Tuning a minibinder against a four-helix bundle protein

The starting design is a 75-residue minibinder that lays its first helix along the helical surface of a four-helix bundle protein from Eubacteriales (possibly one domain of a larger protein).

Target: MAEQRPDTMTPEMQEEGLRLLLKIEDMIVYALPLIERWSIAHQKLLGDDIAHCMNRMTELASALTVAYYKKTSISELDEANKALQSHIRVAYRLRYLKGESSRCEWDRRSAEIGKMIGKYKEWVYGDNKTSQQTKAKNTRYGR

Starting binder: MKANSKYAKIMVGAIATRKLPMKPPRGEEVTLEEVKKEVKEFLEKVGYKSKEAEELVEYNKGHIKELYKEFFGNQ

Backbone model:
Amino acid sequence: MAEQRPDTMTPEMQEEGLRLLLKIEDMIVYALPLIERWSIAHQKLLGDDIAHCMNRMTELASALTVAYYKKTSISELDEANKALQSHIRVAYRLRYLKGESSRCEWDRRSAEIGKMIGKYKEWVYGDNKTSQQTKAKNTRYGR
Amino acid sequence: MKANSKYAKIMVGAIATRKLPMKPPRGEEVTLEEVKKEVKEFLEKVGYKSKEAEELVEYNKGHIKELYKEFFGNQ
Repeated sequence: MAEQRPDTMTPEMQEEGLRLLLKIEDMIVYALPLIERWSIAHQKLLGDDIAHCMNRMTELASALTVAYYKKTSISELDEANKALQSHIRVAYRLRYLKGESSRCEWDRRSAEIGKMIGKYKEWVYGDNKTSQQTKAKNTRYGR
Repeated sequence: MKANSKYAKIMVGAIATRKLPMKPPRGEEVTLEEVKKEVKEFLEKVGYKSKEAEELVEYNKGHIKELYKEFFGNQ
């Protein structure tokens, strides 16, 4: 027993879930006004998928704050953020984004969220191993 | 952003969703009116004029209420 991190909500895990919500909110506030300026055709082709993806991420991050089904919620959030990153790449290639500076900003935001998800996953999928092993795998940028 | 945009609904909802798990001092639940006020204040902080922020909240207040009820279990 003993060294395993429990699945229960700790103050630190709740605070990290709130930070995830904040970062997703920041992404939404940045991105949705921009997508609204796309043509209706581009919105239907890709913009709506991006918006719904981010809305799904909000729902999943909210679920993390209330301590139910954390393994499922964090895994689905990870998948949603990877789908978001894929949508951003397609949007850039289709030239829906205004140049590389815009793509870099969208990428920076989604990558930061991905890093936070990765950290949260280490907490949730922790097992009998001690936190010392987790500290030795400290992840930085570039997830 | 237009207050009646399909994207405005998602944006306002996300801002509201972040406020719901935050506990006020003394453990009291946040009220619906406090959530609406905080959404407006956040919109103003990120650059919306007060009139624009008010319109965004007012037009989407039903969505905010739905999210509030779902979070606190009012069905």

Binder M1 and K2 meet the target near E36. Helix 1 then runs from K6 and Y7, beside target D48, through I10, M11, A14, I15, T17 and R18 to P21, which rests on target L18. Binder F42 and V46 from helix 2 contact target E25 and V29, and F71 from helix 3 reaches target V66. All the structures and binding outcomes here are computed, and none has been measured. Each trial mutates the current lead and is compared with it.

1. I15N lowers predicted affinity sharply. In helix 1, I15 packs against target E25 and V29, whereas the variant has no reliable docked pose. Asparagine probably makes a poor substitute because it puts a polar amide against valine's methyl groups.

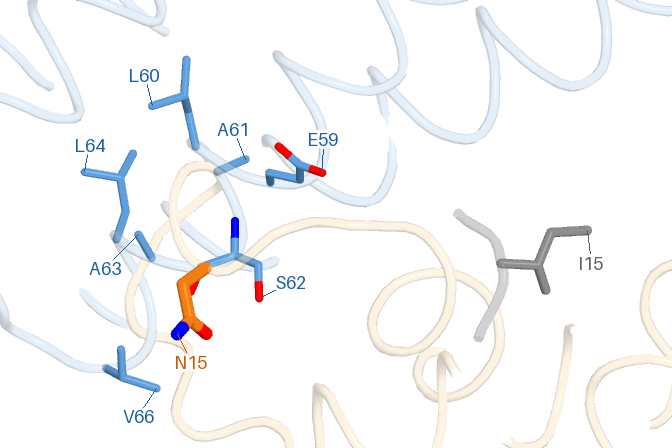
I15N overlaid on the earlier pose near target E59, S62 and V66, with the old side chain gray, the new one orange and target residues blue. In every panel, a dashed line is a polar contact in that particular model; some don't hold up in repeat predictions, and the text doesn't count them.

2. M11L is predicted to bind much worse. M11 lies across target I28 and V29, but leucine keeps only V29. Binder I15 also loses target E25 and V29, and binder R18 loses target L21, despite a new hydrogen bond from binder T17 to target E25. The shorter, branched side chain seems to disturb how the helix sits.

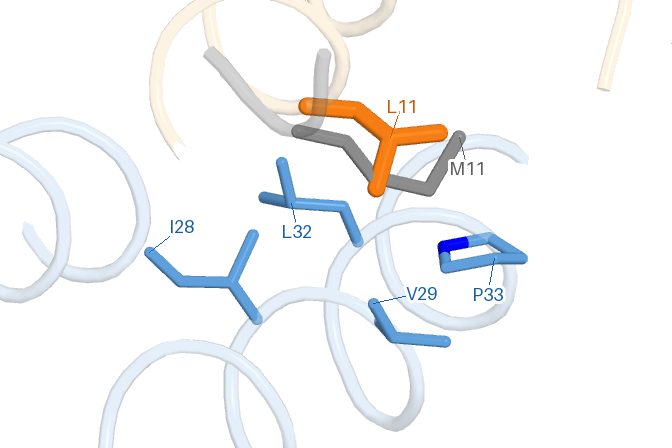
M11L with target I28, V29, L32 and P33.

3. I15T is expected to hurt badly. No dependable pose remains to replace isoleucine's packing on target E25 and V29. Threonine keeps the beta branch but is smaller and polar, so both substitutions here suggest a need for hydrophobic bulk.

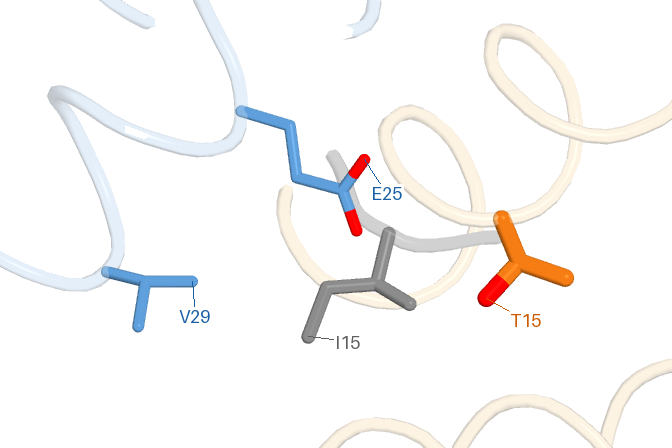
I15T overlaid on the earlier pose, with target E25 and V29.

4. R18D/F42Y is predicted to destabilize the complex severely. R18 lies along target L21 and L22 and forms a salt bridge with E25, which F42 also touches. The variant cannot be placed with confidence. Aspartate would face E25 with a like charge, a plausible cause, but the tyrosine's added hydroxyl is not tested separately.

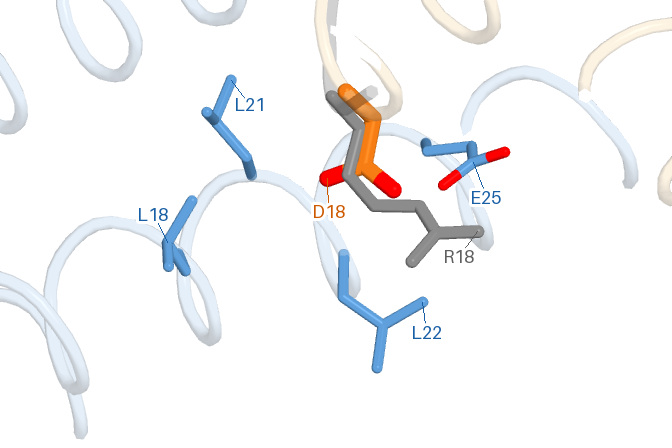
R18D overlaid on the earlier pose, with target L18, L21, L22 and E25.

5. With M1R, predicted affinity is far lower. The terminal methionine covers target L32, P33 and E36, and the arginine variant finds no convincing pose. Although arginine could in principle pair with E36, the nonpolar packing appears to matter more.

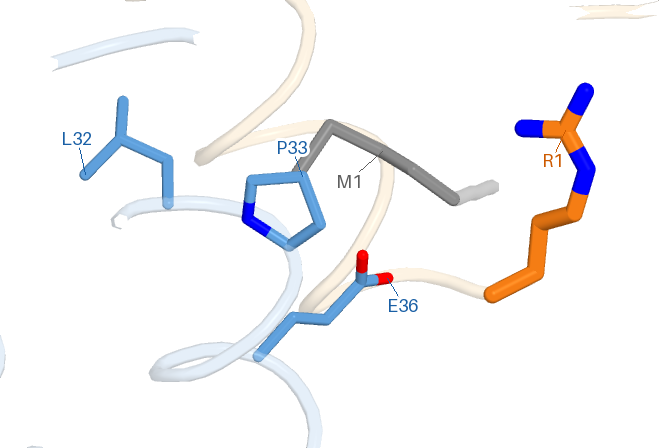
M1R overlaid on the earlier pose, with target L32, P33 and E36.

6. M1E/M11I brings a steep decrease in predicted affinity. The methionines cover the target's L32/P33 and I28/V29 patches, and without them the pose is uncertain. Glutamate may repel target E36 and isoleucine may lack the reach, so either could be responsible.

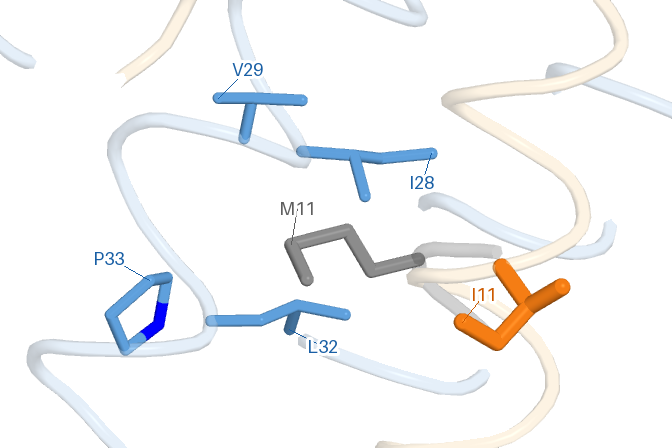
M11I overlaid on the earlier pose, with target I28, V29, L32 and P33.

7. S5P/F71A is predicted to bind far worse. Loop residue S5 only grazes target E36, while F71 rests on target V66. The variant gives no trustworthy pose to inspect. Proline could constrain the turn into helix 1, and losing the ring could loosen the binder's own fold, but the two effects cannot be separated.

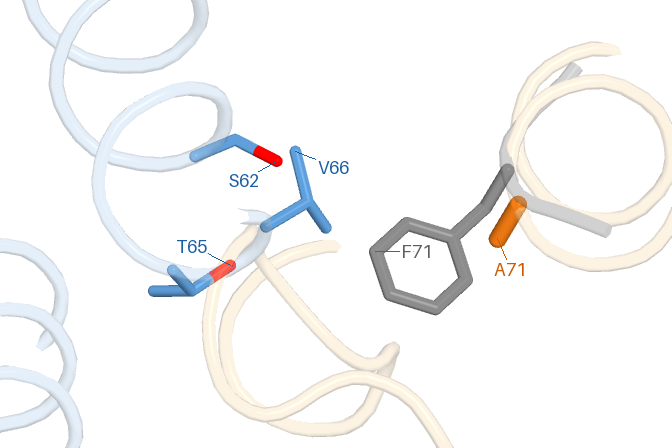
F71A overlaid on the earlier pose, with target S62, T65 and V66.

8. Predicted affinity decreases greatly with Y7F/T17A. Y7 nestles among target L32, I35, E36, Q43 and A51 and hydrogen-bonds to D48, while T17 touches target T58. Both lose their hydroxyls, and the docking becomes unreliable. Phenylalanine cannot make the bond to D48, which is a reasonable suspect, though this pair does not isolate it.

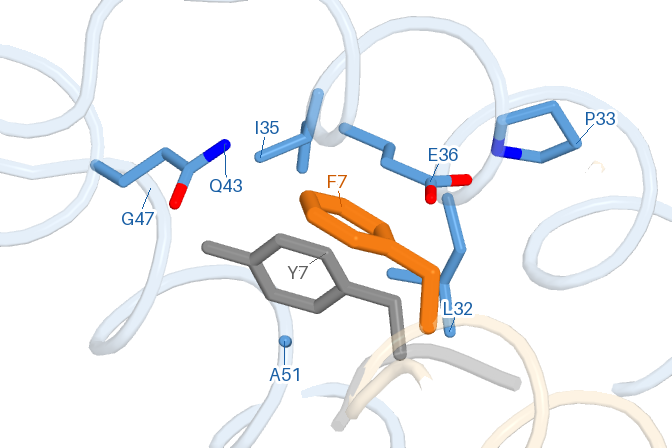
Y7F overlaid on the earlier pose, with target L32, I35, E36, Q43 and A51.

9. P21A is predicted to stabilize the complex and becomes the current lead. The proline sits against target L18, while alanine merely brushes target L18, L21 and T65, so contacts hardly explain the gain. Alanine restores a backbone NH and favors helices, which may let helix 1 settle better.

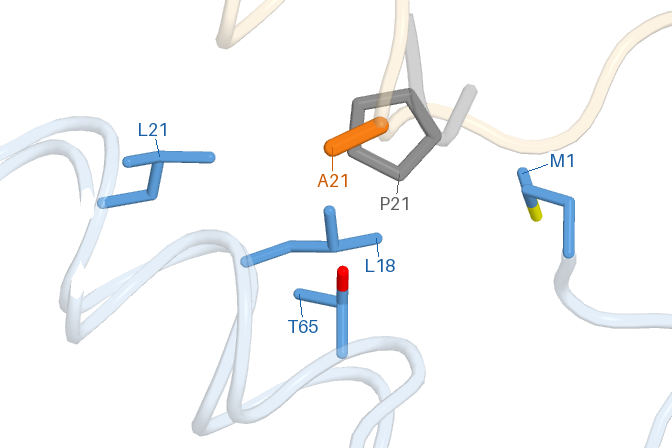
P21A with target L18, L21 and T65.

10. T17N is expected to hurt. In the current lead, T17 contacts target L21 and T58, and asparagine retains only T58. Its polar amide probably suits the neighboring leucine less well than a methyl group does.

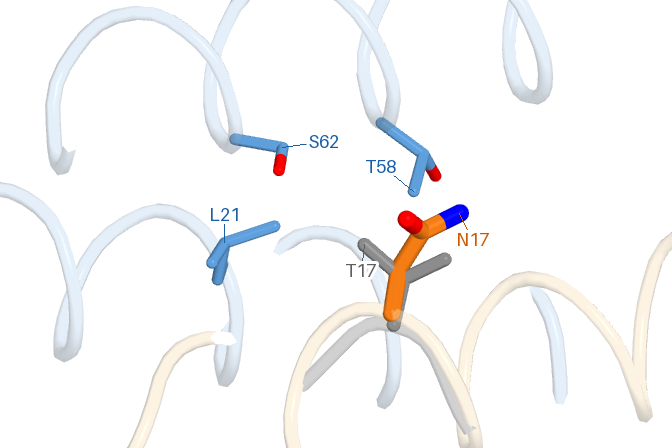
T17N with target L21, T58 and S62.

11. F71L leaves predicted affinity about the same, and is not kept. By now F71 only skims target S62, and leucine makes no lasting contact. The ring seems to contribute little to this interface.

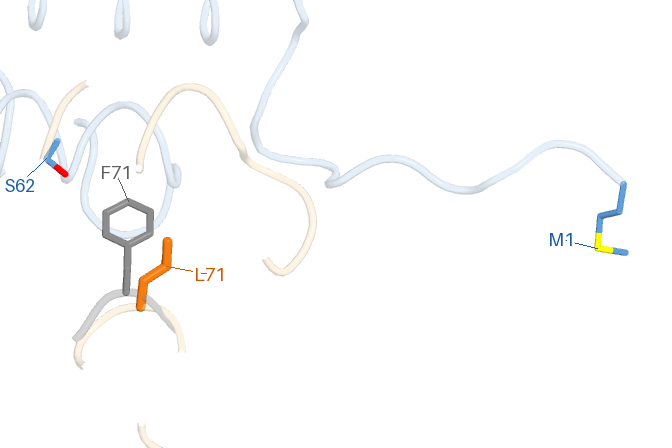
F71L with target M1 and S62.

12. K2I makes predicted affinity much lower. K2 hydrogen-bonds through its backbone to target E36, which isoleucine scarcely touches. Since the lost bond belongs to the main chain, the branched side chain may be acting indirectly, by reshaping the terminal loop.

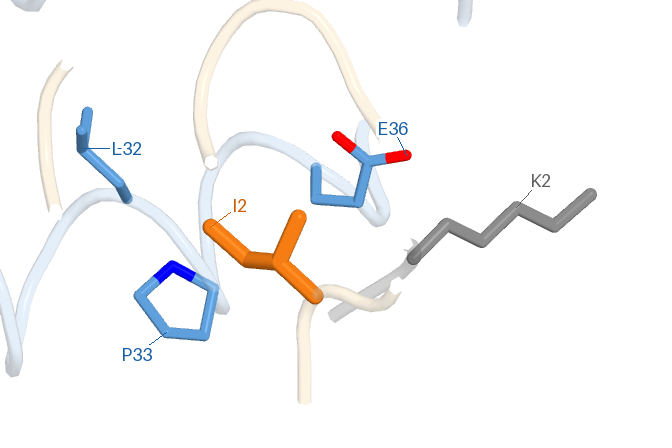
K2I with the old binder overlaid on the new pose, beside target L32, P33 and E36.

13. Predicted affinity increases with P24K/P25V, and both mutations join P21A in the current lead. Neither proline holds a steady contact, but K24 packs on target V66 and V25 on target Q14 and L18. Removing the prolines plausibly regularizes the end of helix 1 while extending the interface. The gain belongs to the pair.

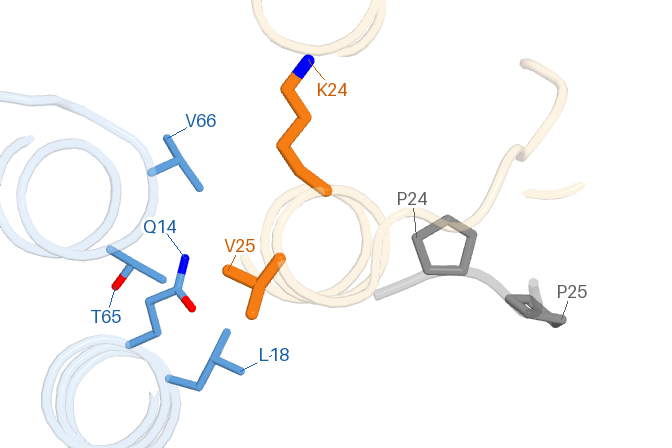
P24K/P25V with the old binder overlaid on the new pose, beside target Q14, L18, T65 and V66.

14. T17A/V25A is predicted to bind about as well, and the current lead stays. A17 trades packing on target T58 for glancing contact with L21, T58 and S62, and A25 keeps target Q14 but loses L18. Binder A21 gains target T65 as binder K24 leaves V66. These shifts may balance out. Tolerance of A17 here also points toward Y7F in trial 8, although the background differs.

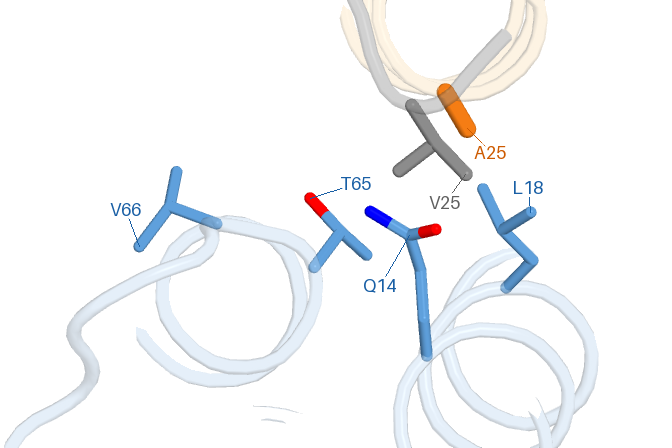
V25A with target Q14, L18, T65 and V66.

15. A14W/T17V is predicted to destabilize the complex strongly. A14 touches only target I28, whereas tryptophan also reaches N55, T58 and E59 and hydrogen-bonds to N55. However, V17 gives up target T58 and just grazes S62, and binder I10 loses target A51. The large ring may prop the helix away from the surface, though valine could share the blame.

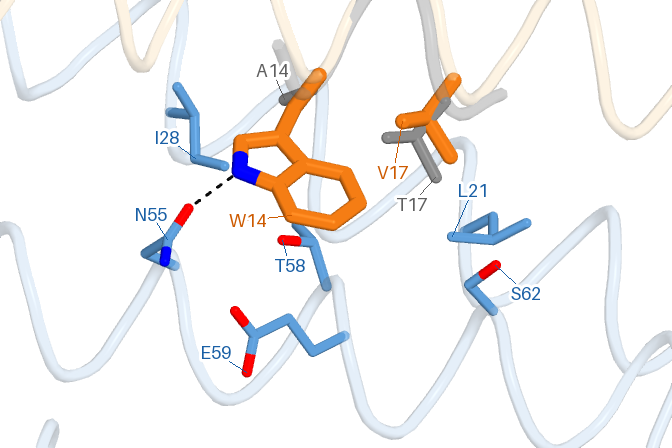
A14W/T17V with target L21, I28, N55, T58, E59 and S62.

16. M22D causes no clear change in predicted affinity and is left out. M22 lies against target L18, which aspartate hardly reaches. That contact appears dispensable, perhaps because binder V25 also covers L18.

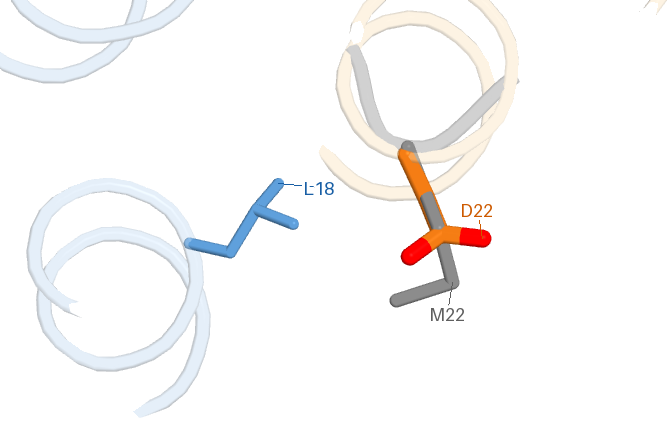
M22D with target L18.

17. V25E/Y48L is predicted to bind worse. The glutamate forms a salt bridge with target R5 and contacts L18 and T65, but loses valine's contact with Q14, and binder K24 slips off target V66. In the loop, Y48's faint contact with target P33 disappears. A charge beside L18 may cost more than the bridge returns, or the tyrosine may support the binder's fold.

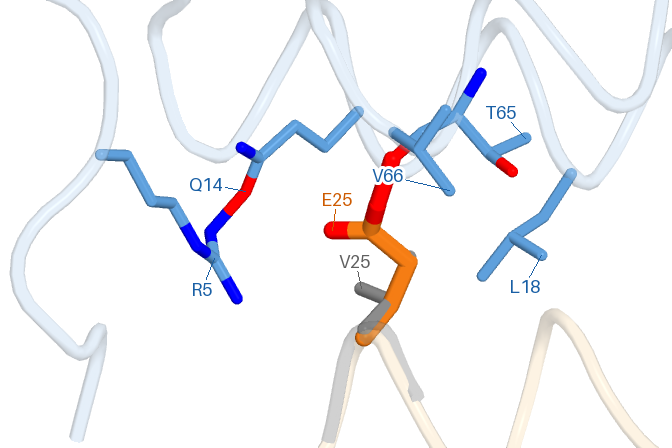
V25E with target R5, Q14, L18, T65 and V66.

18. With Y7L/I10K, predicted affinity decreases drastically. Y7 fills its site beside target D48, and I10 packs on target L32, A51 and N55, but the variant has no credible pose. Leucine lacks both ring and hydroxyl, and lysine brings charge to a largely nonpolar patch. Either could account for the loss.

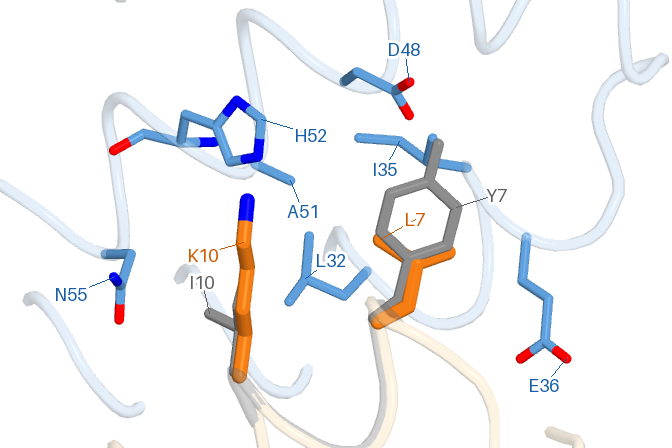
Y7L/I10K overlaid on the earlier pose, with target L32, I35, D48, A51 and N55.

The best design is the trial 13 lead, carrying P21A/P24K/P25V. It has a confidently modelled interface and is predicted to bind far better than the start.

Final binder: MKANSKYAKIMVGAIATRKLAMKKVRGEEVTLEEVKKEVKEFLEKVGYKSKEAEELVEYNKGHIKELYKEFFGNQ

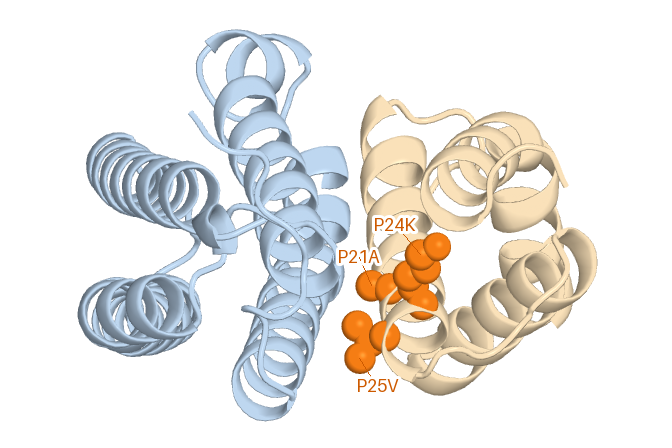
The final complex, with the target pale blue, the binder pale orange and the side chains that differ from the start as orange spheres.

For this target, the predictions favor a helix that lays closely fitted nonpolar side chains along target I28, V29 and L32. The clearest preferences are for methionine at binder positions 1 and 11, isoleucine at 15, and a K2 loop that keeps its backbone bond to target E36. Binder Y7 bonding to target D48, I10 on target L32, a small A14 and R18 paired with target E25 also look worth keeping, though they are changed only in pairs.

Farther along, the predictions favor replacing the prolines at binder positions 21, 24 and 25 so the helix can engage target Q14, L18 and V66. Positions 22 and 71 have some latitude, and 17 appears to accept threonine or alanine. They disfavor polar or charged groups on the central hydrophobic patch, and an added hydrogen bond or salt bridge does not make up for disturbed packing in any variant here.